A nanobody against a bacterial Crp/Fnr family transcriptional regulator

The target, a Crp/Fnr family transcriptional regulator: MAAEMLGILGGLRLFRDLGPDALEQIAARCVVRKVPARRQLFRMGDPCEGLWVVVRGRVRVYRASRSGREQVLHDQGPGQPLAEVPLFDGGSCPAHARAEEDSELLFLPRADFELLYRSEPAIADAVIRDLGRRLRGAVRLIEKISLRDVPSRVGLTLLEFASAATGPPGPDGAARVGAAGVDRSRPFELSLTQTELAESLAATRESVARGLRTLREEGLIEQEGTRVRIPDPEALEARCWGM

The starting nanobody, numbered sequentially along its chain: QVQLVESGGGPVEAGGSLRLSCAASGRINSDYALAWFRQAPGKEREFLSVLWLGNGVTSIADSVKGRFTMSRDPAKITVYLQMNGLKPEDTAVYYCAAGNLDYIKNPFGADGYADWGQGTQVTVSS

Co-folded model of the target and the binder:
Amino acid sequence: MAAEMLGILGGLRLFRDLGPDALEQIAARCVVRKVPARRQLFRMGDPCEGLWVVVRGRVRVYRASRSGREQVLHDQGPGQPLAEVPLFDGGSCPAHARAEEDSELLFLPRADFELLYRSEPAIADAVIRDLGRRLRGAVRLIEKISLRDVPSRVGLTLLEFASAATGPPGPDGAARVGAAGVDRSRPFELSLTQTELAESLAATRESVARGLRTLREEGLIEQEGTRVRIPDPEALEARCWGM
Amino acid sequence: QVQLVESGGGPVEAGGSLRLSCAASGRINSDYALAWFRQAPGKEREFLSVLWLGNGVTSIADSVKGRFTMSRDPAKITVYLQMNGLKPEDTAVYYCAAGNLDYIKNPFGADGYADWGQGTQVTVSS
């Protein structure tokens, strides 16, 4: 159980840089919760009580639509966390969460996280780095949404994936290769579904699908399933920025 | 892309041990996980273990806990699967897989991993 907890916690993006000692302190303050199917974990607007991580089962994250129907945002499975952002700032839960099947979760109470945050500089550093990454992501999204139509937003996102797929150098952790050394025209796997891509772009799945088709018809991308190639990244970039 | 090369497979008698190696190269860094899976004839790929490169932490599937151990060479990106007390049921092709932490949805399932080695055969006889 403790070693299983460490493995699960170590895979969280928030804790990617934490060594075993810091992760062990976090694990020592986690409790295991068994949650039957259909049980609500938290409701939108509730105070944040702590961090949840799915060990087994499936938890649905959703909001009520204007019609009163459930709008599913995503489902979380094993190894995936819930309620990370409200943990940091004391804000309220941004959505409802409900177990969709009998589930087992880790729960880190907010008070225990705050104690660790204050007493362990490595944990505070991890939070700061995670927030920095999230802020840069939000800035990129704002730029895309404010300035471009859906095909352009899709194209810029594909260029980001192409850069990441050819990004930092080899397994020894050597420094990043500069832009001149990056070949963005090599094929890559698009790791997001069209629904996930639409969510990241504040667009509908249908408009993303049309955007992808537009770029293919213009000859700016090639696509087979999840495998994508950008034959001329500079041409795509120019198209996306209206140049 | 991450390139993965497995080695160390082969025939072994029941009760024996093998140590599999996976050498990783290419675009791999501390944001990656390396995992071992296996696929027995007619079965789907089964998760065995994962190691998070950023912090060195591992997780082991319950089905092989106590018999299999995952570890890493501290000087390079090579991971190992030490397999003890081998049984005929462990006969399978063993795969190494790599995935970026930012994109892994389920680290305990094959769908979470984008890069795979070609596999190494382990055959356990009585």

Every structure and effect on binding described here is predicted by computer, and none is measured.

The first candidate carries V57->I + L101->V, and its predicted affinity declines. In the binder's CDR2, V57 rests against the target's L6, and isoleucine extends that contact to G7, P20 and L23. In CDR3, L101 lies across the target's G11, R13 and R16, whereas the shorter valine reaches only R16. The binder also shifts on the target. The extra bulk at 57 or the shorter reach at 101 could be responsible, but the pair cannot be separated. The starting design remains the incumbent, the best design so far.

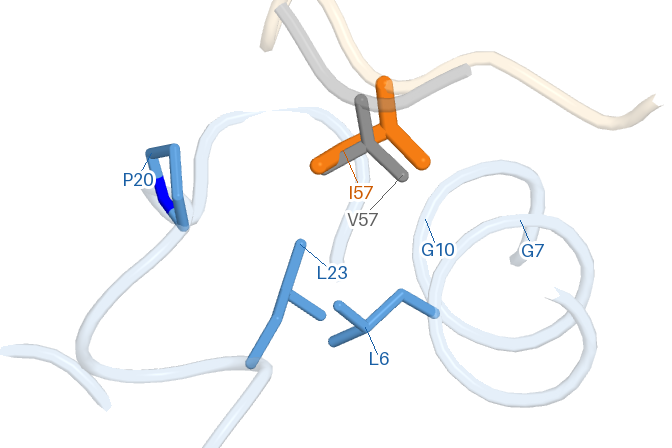
V57->I beside the target's L6, G7, P20 and L23, with the old side chain in gray, the new one in orange and target residues in blue. These views use one predicted model apiece and draw its polar contacts as dashes; a bond that most other predictions lack is treated as absent in the text.

Introducing S59->A + P107->F sharply decreases the predicted affinity. The binder's S59, in CDR2, sits against the target's G7, while P107 in CDR3 only grazes the target's P78. With both swapped, the binder has no reliable placement. Proline restricts the backbone, so trading it for a bulky aromatic residue may disturb CDR3, although the lost serine hydroxyl could also matter. Neither swap is kept.

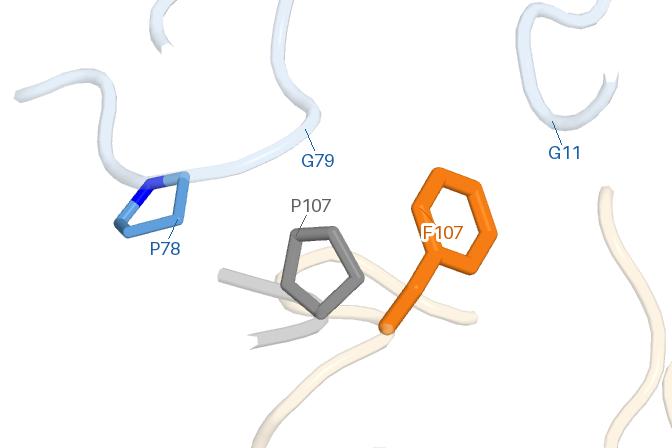
P107->F with the target's G11, P78 and G79.

What is modeled next is R27->F + N55->F, and it appears to impair binding severely. R27 in CDR1 has no stable contact with the target, but N55 in CDR2 hydrogen-bonds to the target backbone at G10, F15 and L18. A phenyl ring cannot make such bonds, and the variant finds no convincing position. Suspicion falls on position 55, though this pair does not isolate it. The incumbent stands.

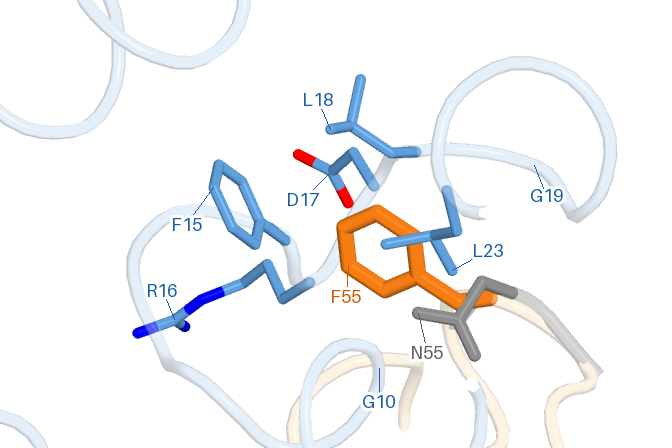
N55->F, with the variant laid onto the earlier pose, among the target's G10, F15, R16, D17 and L18.

For the I104->M variant, the predicted affinity improves. Isoleucine at this CDR3 position makes no consistent target contact, and methionine merely brushes the target's R13, so direct contacts do little to explain the gain. An unbranched, flexible side chain may let the loop settle more comfortably against the target. This candidate becomes the incumbent, and M104 is carried forward.

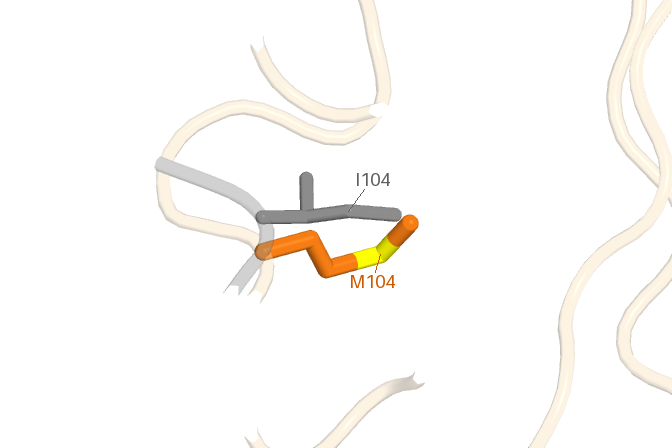
I104->M, with no target residue close enough to be drawn.

Introducing N29->F + L101->P is predicted to weaken binding greatly. N29 in CDR1 is only at the fringe of the target's R176. In the incumbent, L101 lies against the target's G11, R13 and R16 and also forms a backbone hydrogen bond with R13. The variant cannot be placed with confidence. Proline lacks an amide hydrogen and constrains the chain, which could spoil this stretch of CDR3, but a contribution from F29 cannot be excluded. Both swaps are dropped.

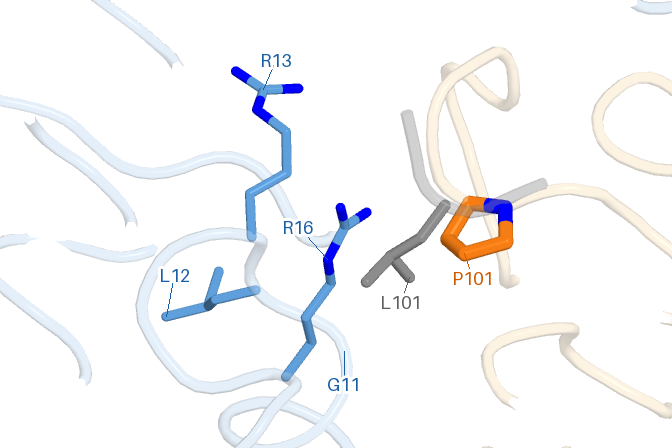
L101->P with the target's G11, L12, R13 and R16.

The next candidate, G54->S, appears in the model to impair binding severely. G54 in CDR2 skims the target's R16 and D17. Serine adds a hydrogen bond to the backbone of R16, and the binder's M104 gains a backbone bond with the target's R13. However, the binder moves, and its N55 loses the bond to the target's F15. Glycine's small size and backbone freedom probably help to position N55, which the new bonds do not make up for. The incumbent keeps its glycine.

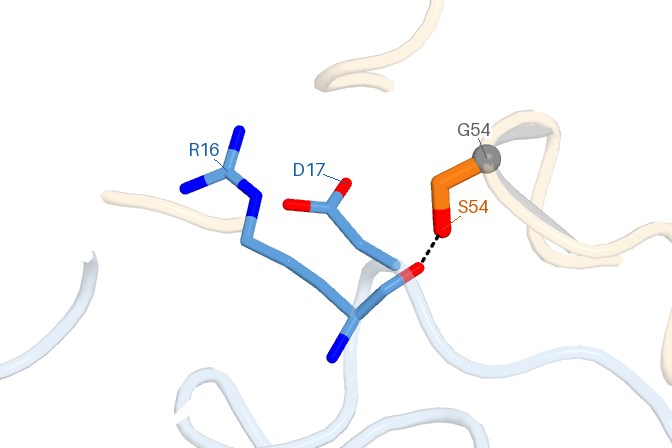
G54->S beside the target's R16 and D17, with the old binder laid onto the new pose.

For R27->D + K105->Y, the computed affinity falls steeply. In the incumbent, R27 lightly touches the target's T166 and V182, and K105 in CDR3 lightly touches P78 and Q80. The variant has no dependable binding position, a loss these faint contacts do not explain. Charge may play a part, since both swaps remove a positive group and K105 pairs with the target's E196 in the starting design. The candidate is set aside.

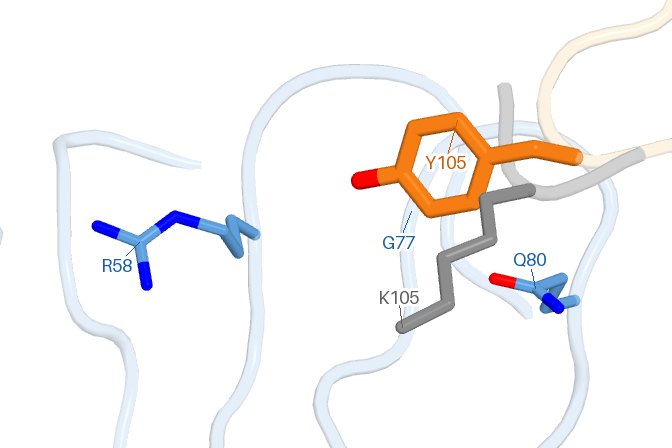
K105->Y with the target's R58, G77 and Q80.

Introducing L101->M leaves the predicted affinity about the same. Methionine keeps leucine's contacts with the target's G11 and R16 but gives up those with R13, including the backbone hydrogen bond. The R13 contacts of this residue therefore seem dispensable when a flexible, nonpolar side chain of similar size covers the rest of the site. With no clear gain, the incumbent retains L101.

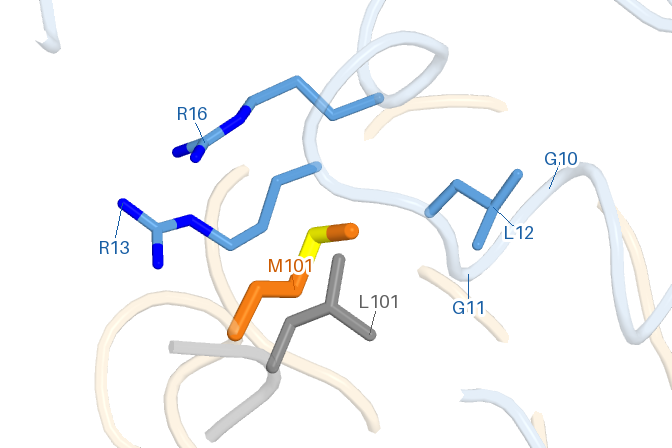
L101->M with the target's G10, G11, R13 and R16.

Modeled together, D31->S + L101->R appear to damage binding badly. D31 in CDR1 forms a salt bridge with the target's R16, and L101 lies against both R13 and R16. The swaps remove a negative charge and add a positive one near these arginines, and no credible complex emerges. Electrostatic mismatch is a reasonable inference, although the share of each swap is unknown. Neither is carried forward.

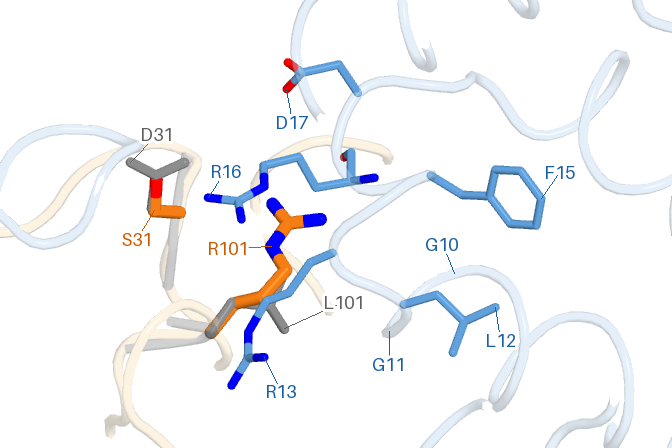
D31->S + L101->R, with the variant laid onto the earlier pose, near the target's G11, R13, R16 and D17.

For the D102->W variant, the predicted affinity drops sharply. D102 in CDR3 makes a salt bridge with the target's R16 and a backbone hydrogen bond with R13. Tryptophan removes the charge and adds a large ring system, leaving the binder's placement uncertain. This single swap suggests that the site prefers a compact acidic residue, though it does not distinguish lost charge from added bulk. D102 stays.

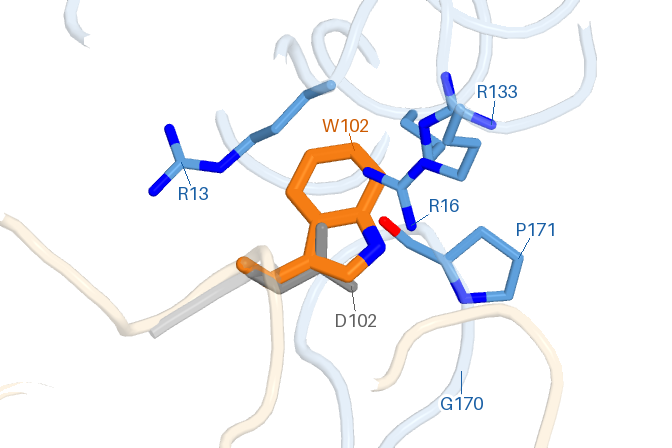
D102->W, with the variant laid onto the earlier pose, near the target's R13, R16 and R133.

Introducing L101->D + P107->R greatly lowers the expected affinity. The incumbent's contacts at stake are those of L101 with the target's G11, R13 and R16, and the faint one of P107 with P78. The variant settles into no trustworthy arrangement. Aspartate might seem a natural partner for the arginines, but leucine probably suits the nonpolar stems of their side chains and the surface at G11. The loss of proline at 107 is an equally possible cause. The incumbent is unchanged.

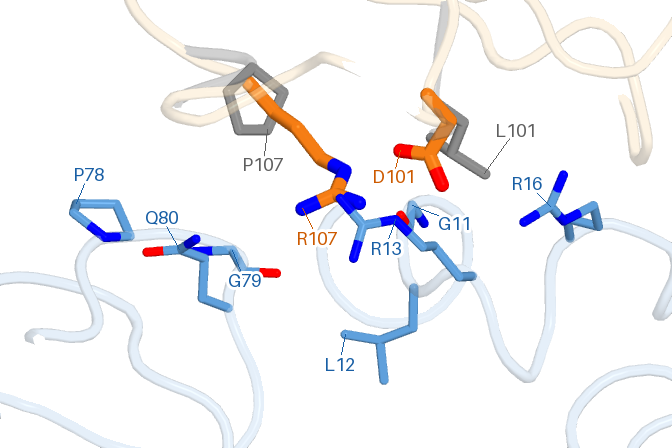
L101->D + P107->R, with the variant laid onto the earlier pose, near the target's R13, R16, P78 and Q80.

The swap modeled next is T58->L, and it appears to impair binding severely. T58 in CDR2 is in marginal contact with the target's A3 and G7, and leucine remains so with G7. So small a change in contacts does not account for the result. Threonine's branched, polar side chain may instead support the local shape of the binder. T58 is retained.

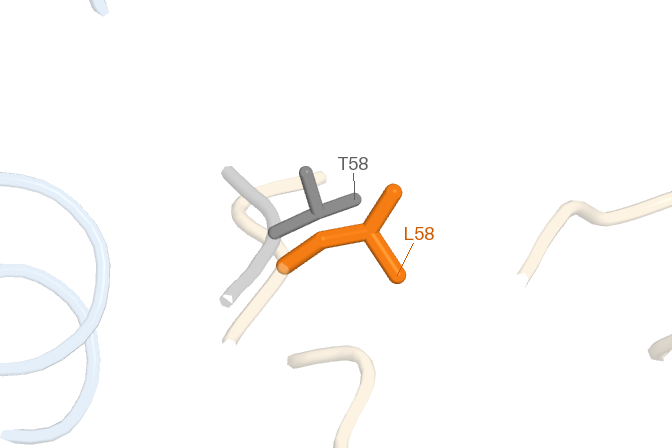
T58->L, with no target residue near enough to appear.

For L101->Y + F108->Q, the predicted affinity declines steeply. Tyrosine still lies against the target's R13 and R16 but loses G11 and the backbone bond to R13. In CDR3, F108 nestles against the target's I8 and P78, whereas glutamine only brushes P78. The binder shifts, its framework K65 gains a salt bridge with the target's E4, and its W52 loses a hydrogen bond to the target's G7. Poorer nonpolar packing plausibly outweighs the new charge pair, but neither swap can be singled out. Both are discarded.

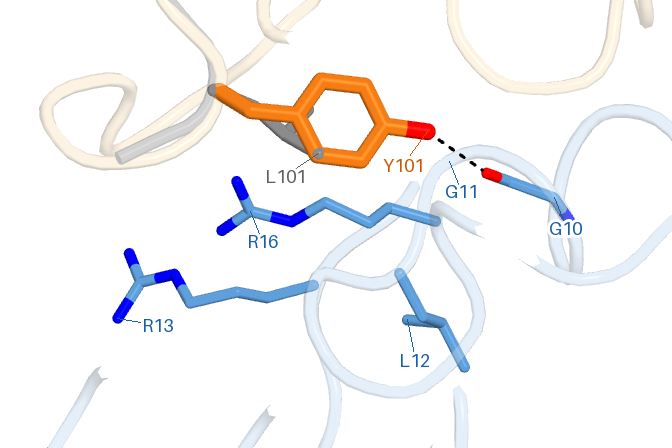
L101->Y near the target's G11, R13 and R16, with the old binder laid onto the new pose.

Introducing W52->Y + V57->A increases the predicted affinity. Both lie in CDR2, facing a glycine-rich helix of the target. Tyrosine keeps tryptophan's contacts with G10 and G11, without its hydrogen bond to G7, and alanine meets G10 where valine met L6. Elsewhere in the binder, N55 comes to rest on the target's G10, M104 gains a backbone bond with R13, and S59 leaves G7. Glycines expose the helix backbone, so smaller side chains may let CDR2 sit more snugly there. The credit belongs to the pair, and both swaps join M104 in the new incumbent.

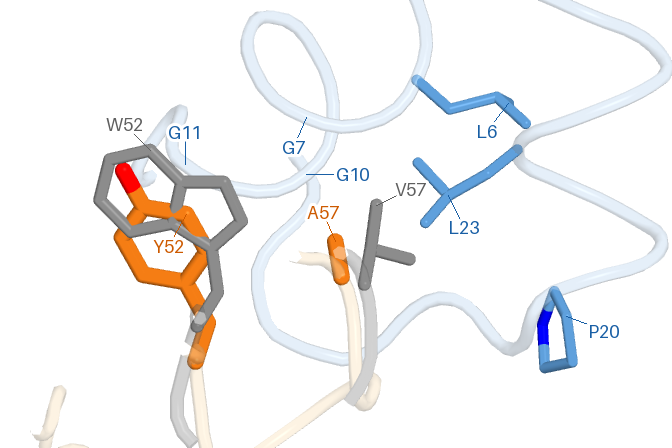
W52->Y + V57->A with the target's L6, G7, G10 and G11.

The candidate D31->N appears, in the model, to weaken binding greatly. The binder's D31 forms a salt bridge with the target's R16 while lying close to the like-charged D17. Asparagine has nearly the same shape, removes that repulsion, and still touches and hydrogen-bonds to R16. The likeliest reading is that the negative charge itself matters, and that a neutral hydrogen bond is a poor substitute. D31 stays.

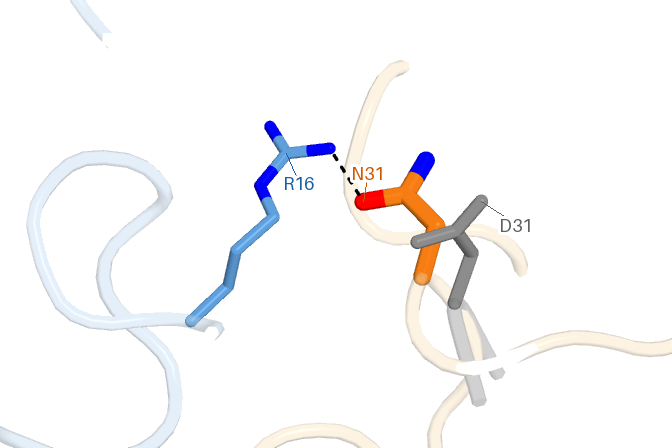
D31->N beside the target's R16.

For N55->F on its own, the predicted affinity falls sharply. In the incumbent, N55 hydrogen-bonds to the target backbone at G10 and F15 and fits against G10 and L23. With phenylalanine, the complex is no longer reliably defined, as in the earlier pairing with R27->F. Despite the nearby leucine, this site seems to need a small polar group that can engage the backbone. The incumbent stands.

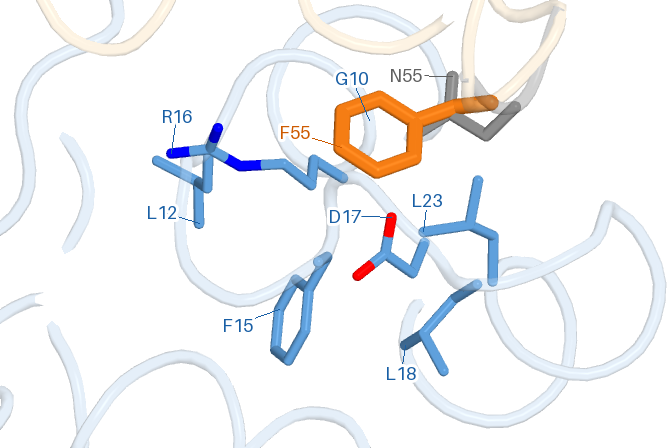
N55->F, with the variant laid onto the earlier pose, among the target's G10, F15, L18 and L23.

The best design overall carries W52->Y + V57->A + I104->M. It is predicted to bind far better than the starting nanobody, with moderate confidence in the modeled interface.

Its sequence is: QVQLVESGGGPVEAGGSLRLSCAASGRINSDYALAWFRQAPGKEREFLSVLYLGNGATSIADSVKGRFTMSRDPAKITVYLQMNGLKPEDTAVYYCAAGNLDYMKNPFGADGYADWGQGTQVTVSS

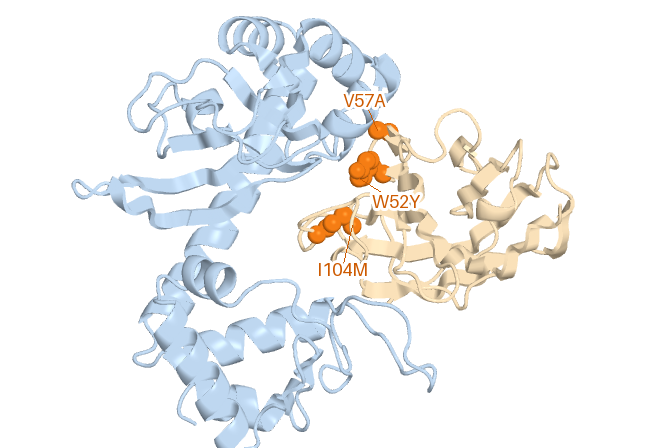
The whole final complex, with the target in pale blue, the binder in pale orange and the side chains that differ from the start as orange spheres.

The predictions favor a binder that fits closely against the target's helix at G10 and G11 and the following loop from R13 to R16. In CDR2, they favor the slimmer pair Y52 and A57, glycine at 54, threonine at 58, and asparagine at 55 to bond with the target backbone. Around the target's R16, they favor negative charges at binder positions 31 and 102, with a medium-sized nonpolar residue, leucine or methionine, at 101. Methionine is preferred to isoleucine at 104.

Further out, the binder's F108 covers the target's I8 and P78, and K105 meets Q80 and E196, though both are changed only in paired swaps. The binder's D62 pairs with the target's R56, while Y103, A114 and W116 touch the target's A164, A165, P168 and P169; the importance of these contacts is untested.

The predictions disfavor neutralizing the acids near R16, placing large aromatic rings at 55 or 102, and replacing G54 or T58, slight as their contacts are. On the weaker evidence of paired swaps, they also disfavor replacing P107 and putting a charge, proline or an aromatic ring at 101. An added hydrogen bond or salt bridge is no assurance of better predicted binding when existing contacts are lost along the way.